Target, a Wzt carbohydrate-binding domain-containing protein from Monoglobus pectinilyticus: MESCVNPGNKAYSQKQRLTGALNHYGNHIGAIKNISIPKNGEFYLHENVRITVDVYISDDISLDSLGVSIALKDKFGLDLIVFQTDEPLHYGTNQINFCFENRLNSGKYTIAAGLENKNSLPITYYEYIEGAAEIKSIAPPQTFGLISAPCKIYVR

Starting minibinder, 63 residues: SVTVPARIGNRVTLKVSEIAERVRVTVTNANGQEVELIIRDLTGEQTIRPPGREIASVEVEEE

Predicted complex (target, then binder):
Amino acid sequence: MESCVNPGNKAYSQKQRLTGALNHYGNHIGAIKNISIPKNGEFYLHENVRITVDVYISDDISLDSLGVSIALKDKFGLDLIVFQTDEPLHYGTNQINFCFENRLNSGKYTIAAGLENKNSLPITYYEYIEGAAEIKSIAPPQTFGLISAPCKIYVR
Amino acid sequence: SVTVPARIGNRVTLKVSEIAERVRVTVTNANGQEVELIIRDLTGEQTIRPPGREIASVEVEEE
Repeated sequence: MESCVNPGNKAYSQKQRLTGALNHYGNHIGAIKNISIPKNGEFYLHENVRITVDVYISDDISLDSLGVSIALKDKFGLDLIVFQTDEPLHYGTNQINFCFENRLNSGKYTIAAGLENKNSLPITYYEYIEGAAEIKSIAPPQTFGLISAPCKIYVR
Repeated sequence: SVTVPARIGNRVTLKVSEIAERVRVTVTNANGQEVELIIRDLTGEQTIRPPGREIASVEVEEE
């Protein structure tokens, strides 16, 4: 899998906090080693964004249904956009690149990162890091709504 | 003991009278999805922003 190396925050050992994290919980803290966001987290609306998450998976975690996710949250904690891996992960170091178009209107957003069992009931998070990073989105004035969606418009 | 004195939007405030070394928090979203988080070494009052969207209920259990 292609990876895009981004010199982001320094790596963290078990039980350490990532830069900018608000809260850090789970039953296997220390797996998520780093989250890297280019351009100090500042992006224009519609700009392509790459966020890289480094995860170390020890052999006491089952790979079945295991996923890595990031969630872009508004100021009230609501998940606006969630990206989650579909491909299987492997033991040892995984580098996950989330590549997407920024569709958020002007404002500040936090990013939570997670390592979870995608199919457990309830969904079990081995690790979940609130505020692992921040994004500031910059849209033109008079851009309305929270999220920009593609729309083909024509008048007759 | 661990209580939930406040919930505003998707922010949940947890409060503990003494140090709780391991707290299981189960969040049920409005669509019925359940998410489980383990919070370690909880002291005082902590506001969390769990995974998901509109929260319907929060259950806490000190382990």

The target site combines strand residues, including Asn23, Tyr25, Gly26, Lys73, Tyr128 and Glu130, with loops at 75–79 and 122–125. The binder presents its fourth strand to target Gly26 and the 122–125 loop, and its fifth to target Asn23 and Tyr25. Binder residues 10–11 and the loop at 49–52 reach the target's 75–79 loop.

All structures and outcomes here are computed, and none has been confirmed by experiment. Each variant mutates the binder and is compared with the baseline, the best design up to that point.

The first variant combines Gln33Asn and Ile38Leu, both in the fourth strand. Gln33 rests against target Ile123, while Ile38 touches target Gly26 and pairs with its backbone. Adding these mutations should make binding about the same, and the baseline stays. Asn33 has no consistent contact, whereas Leu38 keeps the pairing and also reaches target Asn27. A main-chain hydrogen bond can survive a change of side chain, which probably explains the tolerance at 38.

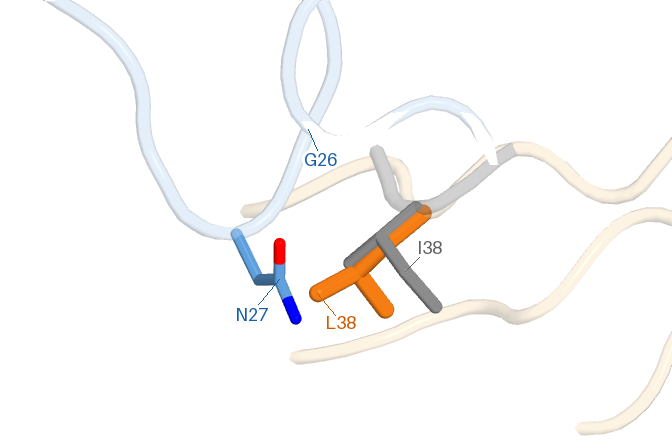
Ile38Leu beside target Gly26 and Asn27, with the old side chain gray, the new one orange and target residues blue. The close-ups each come from a single predicted structure, whose polar contacts are dashed; the description keeps to bonds found in a majority of the models.

The next variant carries Glu34Gln and Arg49Asn. Glu34 lies on target Pro122 and bonds to the backbone of target Ile123; Arg49, in a loop, touches target Gly77 and forms a salt bridge with target Glu130. Incorporating the pair is predicted to boost affinity, and it becomes the baseline. Gln34 keeps the old contacts. Asn49 gives up the salt bridge but hydrogen-bonds to target Lys73 and the backbone of target Gly77, while binder Arg11 gains bonds to the backbone of target Lys75 and Phe76. The short amide may suit this polar spot, although either mutation could contribute.

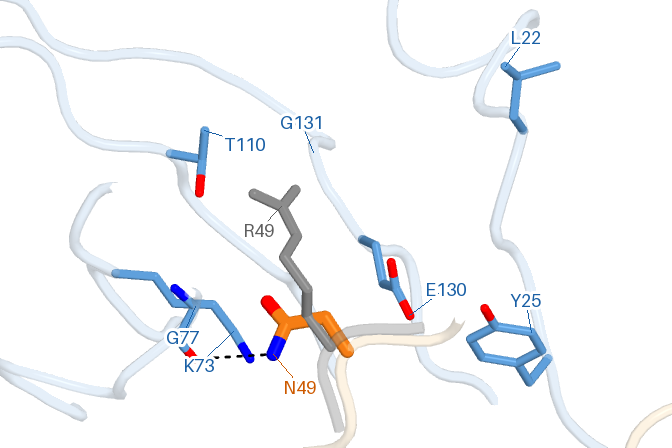
Arg49Asn among target Tyr25, Lys73, Gly77 and Glu130.

Asn10Glu and Arg40Glu introduce acids at separate sites. Loop residue Asn10 bonds to the backbone of target Phe76 and touches target Gly77 and Leu78, and Arg40 lies against target Asn27. Against the target, this combination makes for a far worse predicted binder. No reliable complex emerges, so there are no new contacts to read. The added negative charge may be unwelcome at either site.

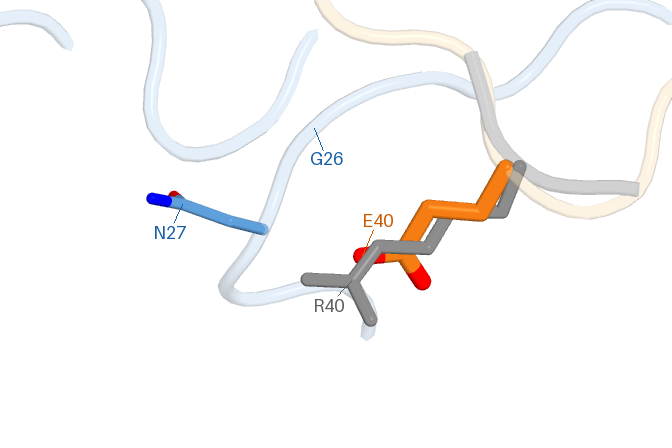
Arg40Glu near target Gly26 and Asn27, with the variant laid onto the earlier design's pose.

Gly52Lys and Glu54Ala alter the loop after the fifth strand. Gly52 hydrogen-bonds through its backbone to target Asp79, while Glu54 has no lasting contact. With these mutations, predicted binding weakens sharply, and the binder's placement becomes uncertain. Lysine might seem a natural partner for aspartate, but glycine permits close approaches and backbone angles that other residues resist, and the loop may depend on that freedom.

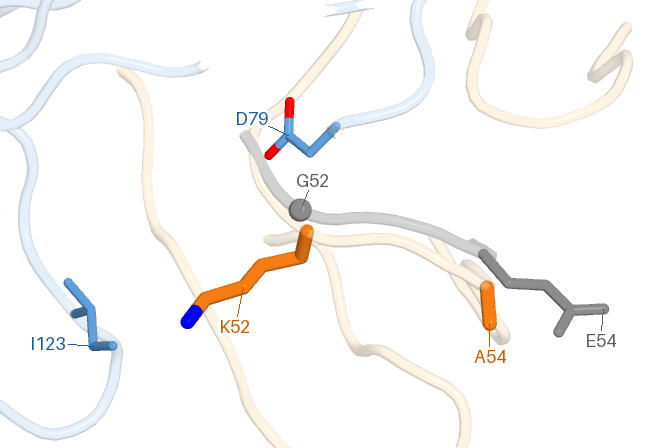
Gly52Lys and Glu54Ala, shown with target Asp79 and Ile123.

Gln34Tyr and Arg40Leu make the fourth strand more hydrophobic. Gln34 contacts target Pro122 and Ile123, and Arg40 touches target Asn27. The predicted status of this pair is affinity greatly diminished versus the baseline. It yields no trustworthy binding mode. Both positions may prefer polar side chains, but the contacts cannot settle the cause.

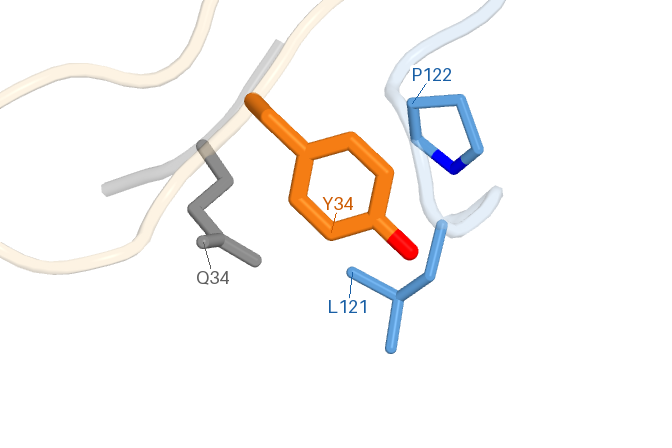
Gln34Tyr next to target Leu121 and Pro122.

In the following variant, Asn49Gln accompanies Pro51Glu. Asn49 bonds to target Lys73, Gly77 and Glu130, and Pro51 sits against the rings of target Tyr125 and Tyr128. Against the target, the variant performs far worse than the baseline in prediction, with no dependable pose. Proline both stiffens a loop and stacks well on aromatic rings, so a flexible acid could cost shape and packing together. The longer amide at 49 may add to the loss.

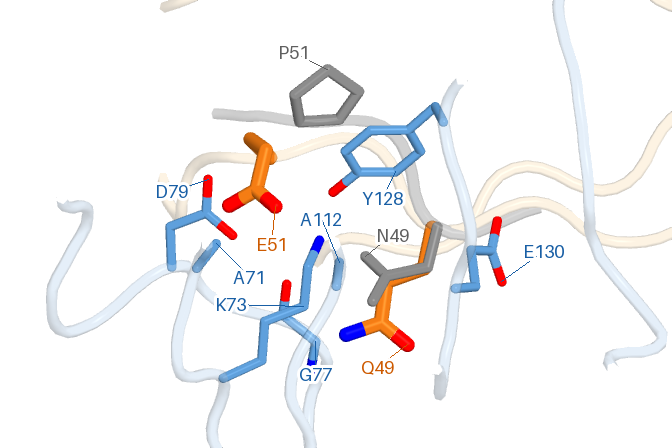
Asn49Gln and Pro51Glu near target Lys73, Asp79, Tyr128 and Glu130, with the variant laid onto the earlier design's pose.

Next come Arg11Lys and Gly52Phe. Arg11, in the second strand, lies on target Phe76 and bonds to the backbone of target Lys75 and Phe76; Gly52 meets target Asp79. Adding these mutations should make binding much weaker. The complex is no longer predicted with confidence. Lysine keeps the charge but lacks arginine's flat, branched hydrogen-bonding group, and phenylalanine again puts bulk where glycine had none. Either could be responsible.

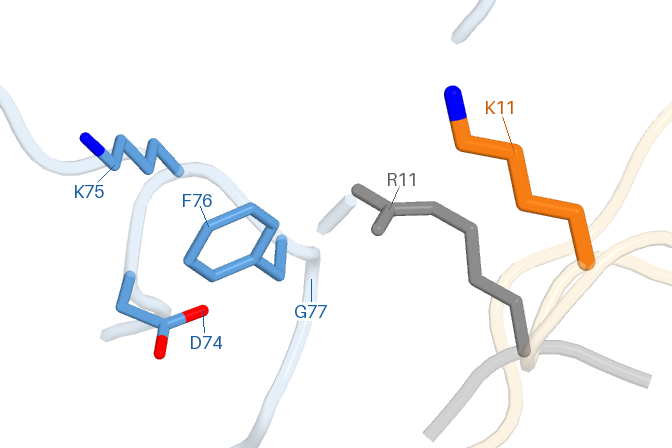
Arg11Lys beside target Asp74, Lys75, Phe76 and Gly77.

Ile48Leu and Pro50Gln flank binder Asn49. Ile48 ends the fifth strand against target Tyr25, and the backbone of Pro50 hydrogen-bonds to target Lys73. Incorporating both is expected to reduce affinity greatly. No convincing pose remains. Losing proline's constraint may loosen the loop, and leucine favors strands less than isoleucine does, so even the conservative mutation cannot be assumed harmless.

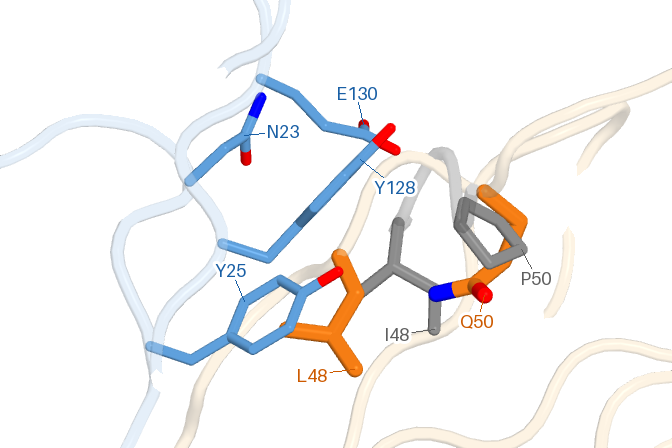
Pro50Gln and Ile48Leu with target Asn23, Tyr25, Tyr128 and Glu130.

Glu36Asp and Arg40Asn shorten side chains on the fourth strand. Glu36 touches target Pro122, pairs with the backbone of target Ile123 and Tyr125, and hydrogen-bonds to target Thr124; Arg40 rests on target Asn27. Against the target, these mutations make for a better predicted binder, and both carry forward. Asp36 keeps the pairing and now lies against target Thr124 without bonding to it. Asn40 adds hydrogen bonds involving target Gly26 and His28, and binder Ile38 pairs with target Tyr125. Improved backbone pairing here plausibly outweighs the bonds lost by binder Arg11 and Gln34.

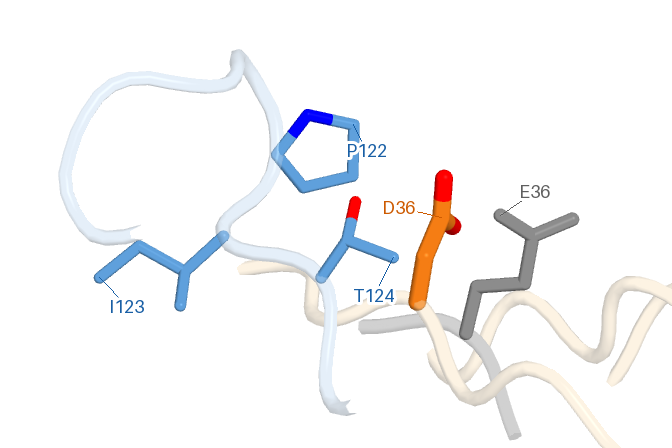
Glu36Asp alongside target Pro122, Ile123 and Thr124.

Arg11Gln is then combined with Asp36Ala. In this baseline Arg11 forms a salt bridge with target Glu130, while Asp36 lies along the target's 122–125 loop. With the pair, predicted binding weakens markedly. Gln11 touches target Phe76 but cannot form the salt bridge. Ala36 loses target Thr124 and Tyr125, as does binder Ile38, and binder Asn49 loses its side-chain bond to target Lys73. Weakening separate parts of the interface at once probably explains the size of the drop.

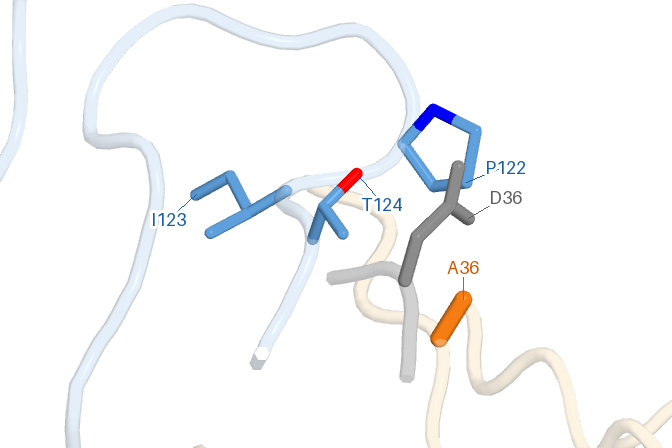
Asp36Ala by target Pro122, Ile123 and Thr124.

Another variant joins Asp36Glu to Asn49Ser. Asp36 touches target Pro122 and Thr124, and the side chain of Asn49 bonds to target Lys73 and Gly77. Its predicted status is affinity far below the baseline. Ser49 retains main-chain bonds but loses those of the amide, while Glu36 and binder Ile38 no longer touch target Thr124. Since glutamate served at 36 in earlier baselines, serine's short reach is the likelier cause.

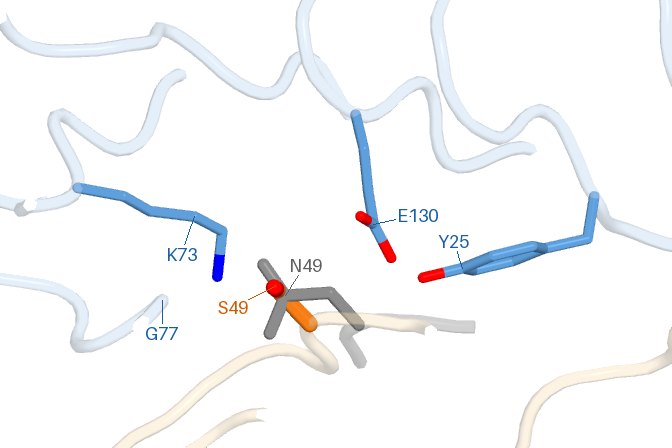
Asn49Ser amid target Tyr25, Lys73, Gly77 and Glu130.

Gln34Glu and Asp36Asn shift a negative charge along the strand. Both original residues touch target Pro122, and Asp36 also contacts target Ile123, Thr124 and Tyr125. Against the target, this variant is computed to perform worse than the baseline. Glu34 keeps its contact, and Asn36 even adds a hydrogen bond to target Thr124. The contacts do not explain the decline, though the position of the charge may matter.

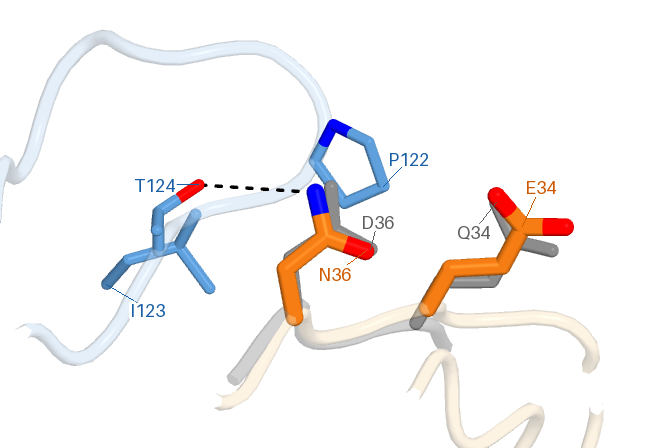
Asp36Asn and Gln34Glu facing target Pro122, Ile123 and Thr124.

Asp36Ser comes with Asn40Arg. Asp36 lies against target Pro122 and Thr124, while Asn40 hydrogen-bonds to target Gly26 and His28. Adding these mutations should make binding weaker. Ser36 preserves the backbone pairing but loses target Pro122, and Arg40 touches target Gly26 and His28 without bonding to them. Reduced packing at one position and lost hydrogen bonds at the other may both contribute.

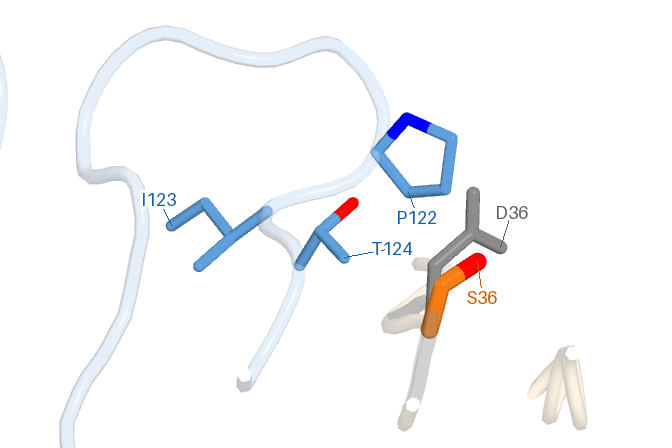
Asp36Ser near target Pro122, Ile123 and Thr124.

Asp36Glu appears again, now with Arg53Asn. Asp36 sits along the target's 122–125 loop, and loop residue Arg53 only grazes target Leu78 and Asp79. Incorporating the pair is predicted to boost affinity, making it the new baseline. Asn53 settles against target Leu78 and Asp79 and bonds to the latter's backbone. Glu36 hydrogen-bonds to target Thr124, and binder Arg11 regains its bonds to target Lys75 and Phe76, although binder Ile38 and Gly52 each lose some backbone pairing. The compact amide probably fits this loop more closely than arginine. The result also supports the view that serine, rather than glutamate, hurt the Asn49Ser variant.

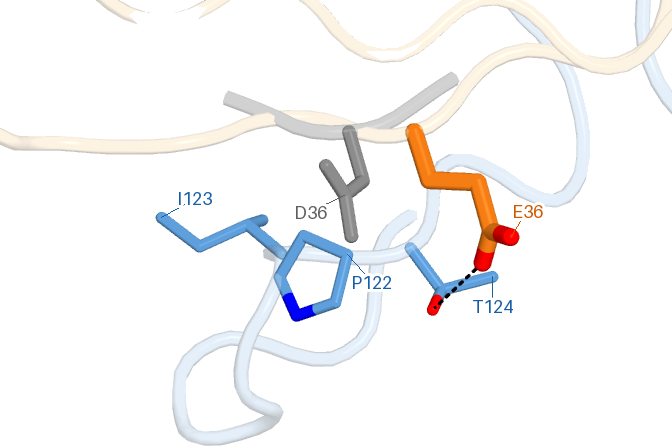
Asp36Glu beside target Pro122, Ile123 and Thr124.

Asn49Gln and Asn53Arg lengthen side chains in the same loop. Asn49 bonds to target Lys73 and Gly77, and Asn53 to target Asp79. Against the target, they make for a much worse predicted binder. Gln49 still touches the site but loses the side-chain hydrogen bonds, while Arg53 contacts only target Leu78. Since glutamine offers the same amide as asparagine, the geometry at 49 seems to matter as much as the chemistry, though the reversion at 53 may share the blame.

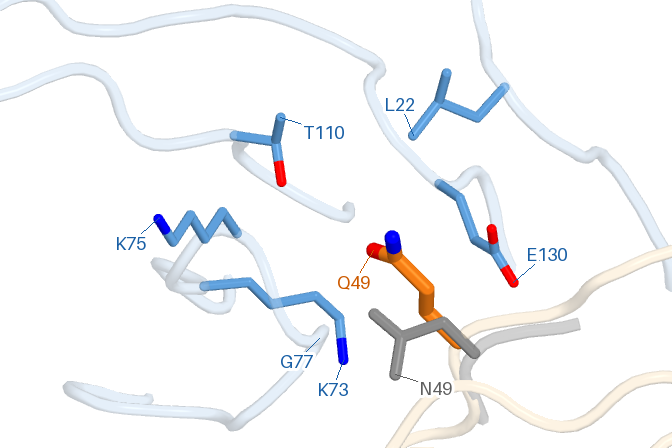
Asn49Gln surrounded by target Lys73, Lys75, Gly77 and Glu130.

Arg11Gln is next paired with Pro51Asn. Arg11 engages target Lys75 and Phe76, and Pro51 rests on target Tyr125 and Tyr128. With these mutations, predicted binding weakens severely, and no reliable pose is found. The result fits a need for arginine's reach and proline's ring, although neither has been replaced alone.

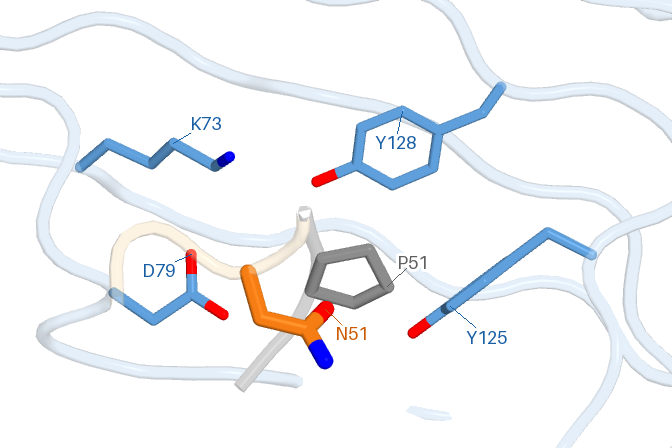
Pro51Asn with target Lys73, Asp79, Tyr125 and Tyr128.

Arg22Ala and Thr26Ile lie in the third strand. Arg22 just brushes target Asn27, and Thr26 makes no persistent contact. The predicted status of the pair is affinity improved over the baseline, and both mutations are kept. Ala22 has no stable target contact, whereas Ile26 reaches target Pro122. Isoleucine preserves threonine's strand-favoring branched shape while offering more nonpolar surface, a plausible source of the gain, though removing the arginine could also help.

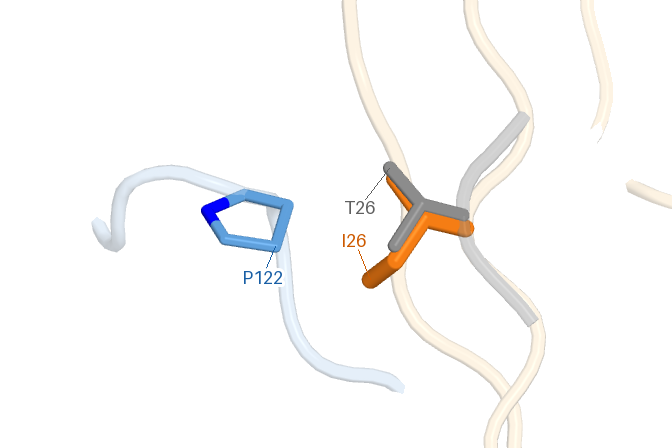
Thr26Ile next to target Pro122.

This variant is the best overall. It carries Arg22Ala, Thr26Ile, Glu34Gln, Arg40Asn, Arg49Asn and Arg53Asn, has a confidently modelled interface, and is predicted to bind far better than the starting design.

Final binder: SVTVPARIGNRVTLKVSEIAEAVRVIVTNANGQQVELIINDLTGEQTINPPGNEIASVEVEEE

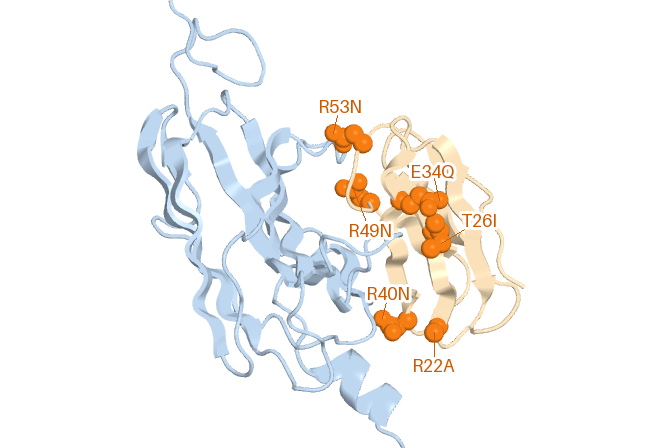
The final complex, with the target pale blue, the binder pale orange and side chains that differ from the start as orange spheres.

The predictions favor a binder whose strand at 34–40 hydrogen-bonds to the target backbone at Ile123, Tyr125 and Gly26. Along that strand they favor glutamine at 34, an acid of either length at 36 and asparagine at 40. Nonpolar side chains supply the packing: binder Val35, Leu37, Ile39, Ile48 and Pro51 cover the target's tyrosines, and binder Ile26 meets target Pro122.

Around target Lys73 and the 75–79 loop, the predictions favor asparagine at binder positions 10, 49 and 53 and arginine at 11, all able to hydrogen-bond to the target backbone. They also favor keeping binder Pro50, Pro51 and Gly52, which probably shape the loop that presents Asn49 and Asn53. The changes to avoid are replacing those prolines or Arg11, adding bulk at 52, exchanging Asn49 for glutamine or serine, removing the acid at 36, and placing glutamate at 10 or 40, tyrosine at 34 or leucine at 40. Because every mutation came with a partner, these preferences are inferences, firmest where several variants agree.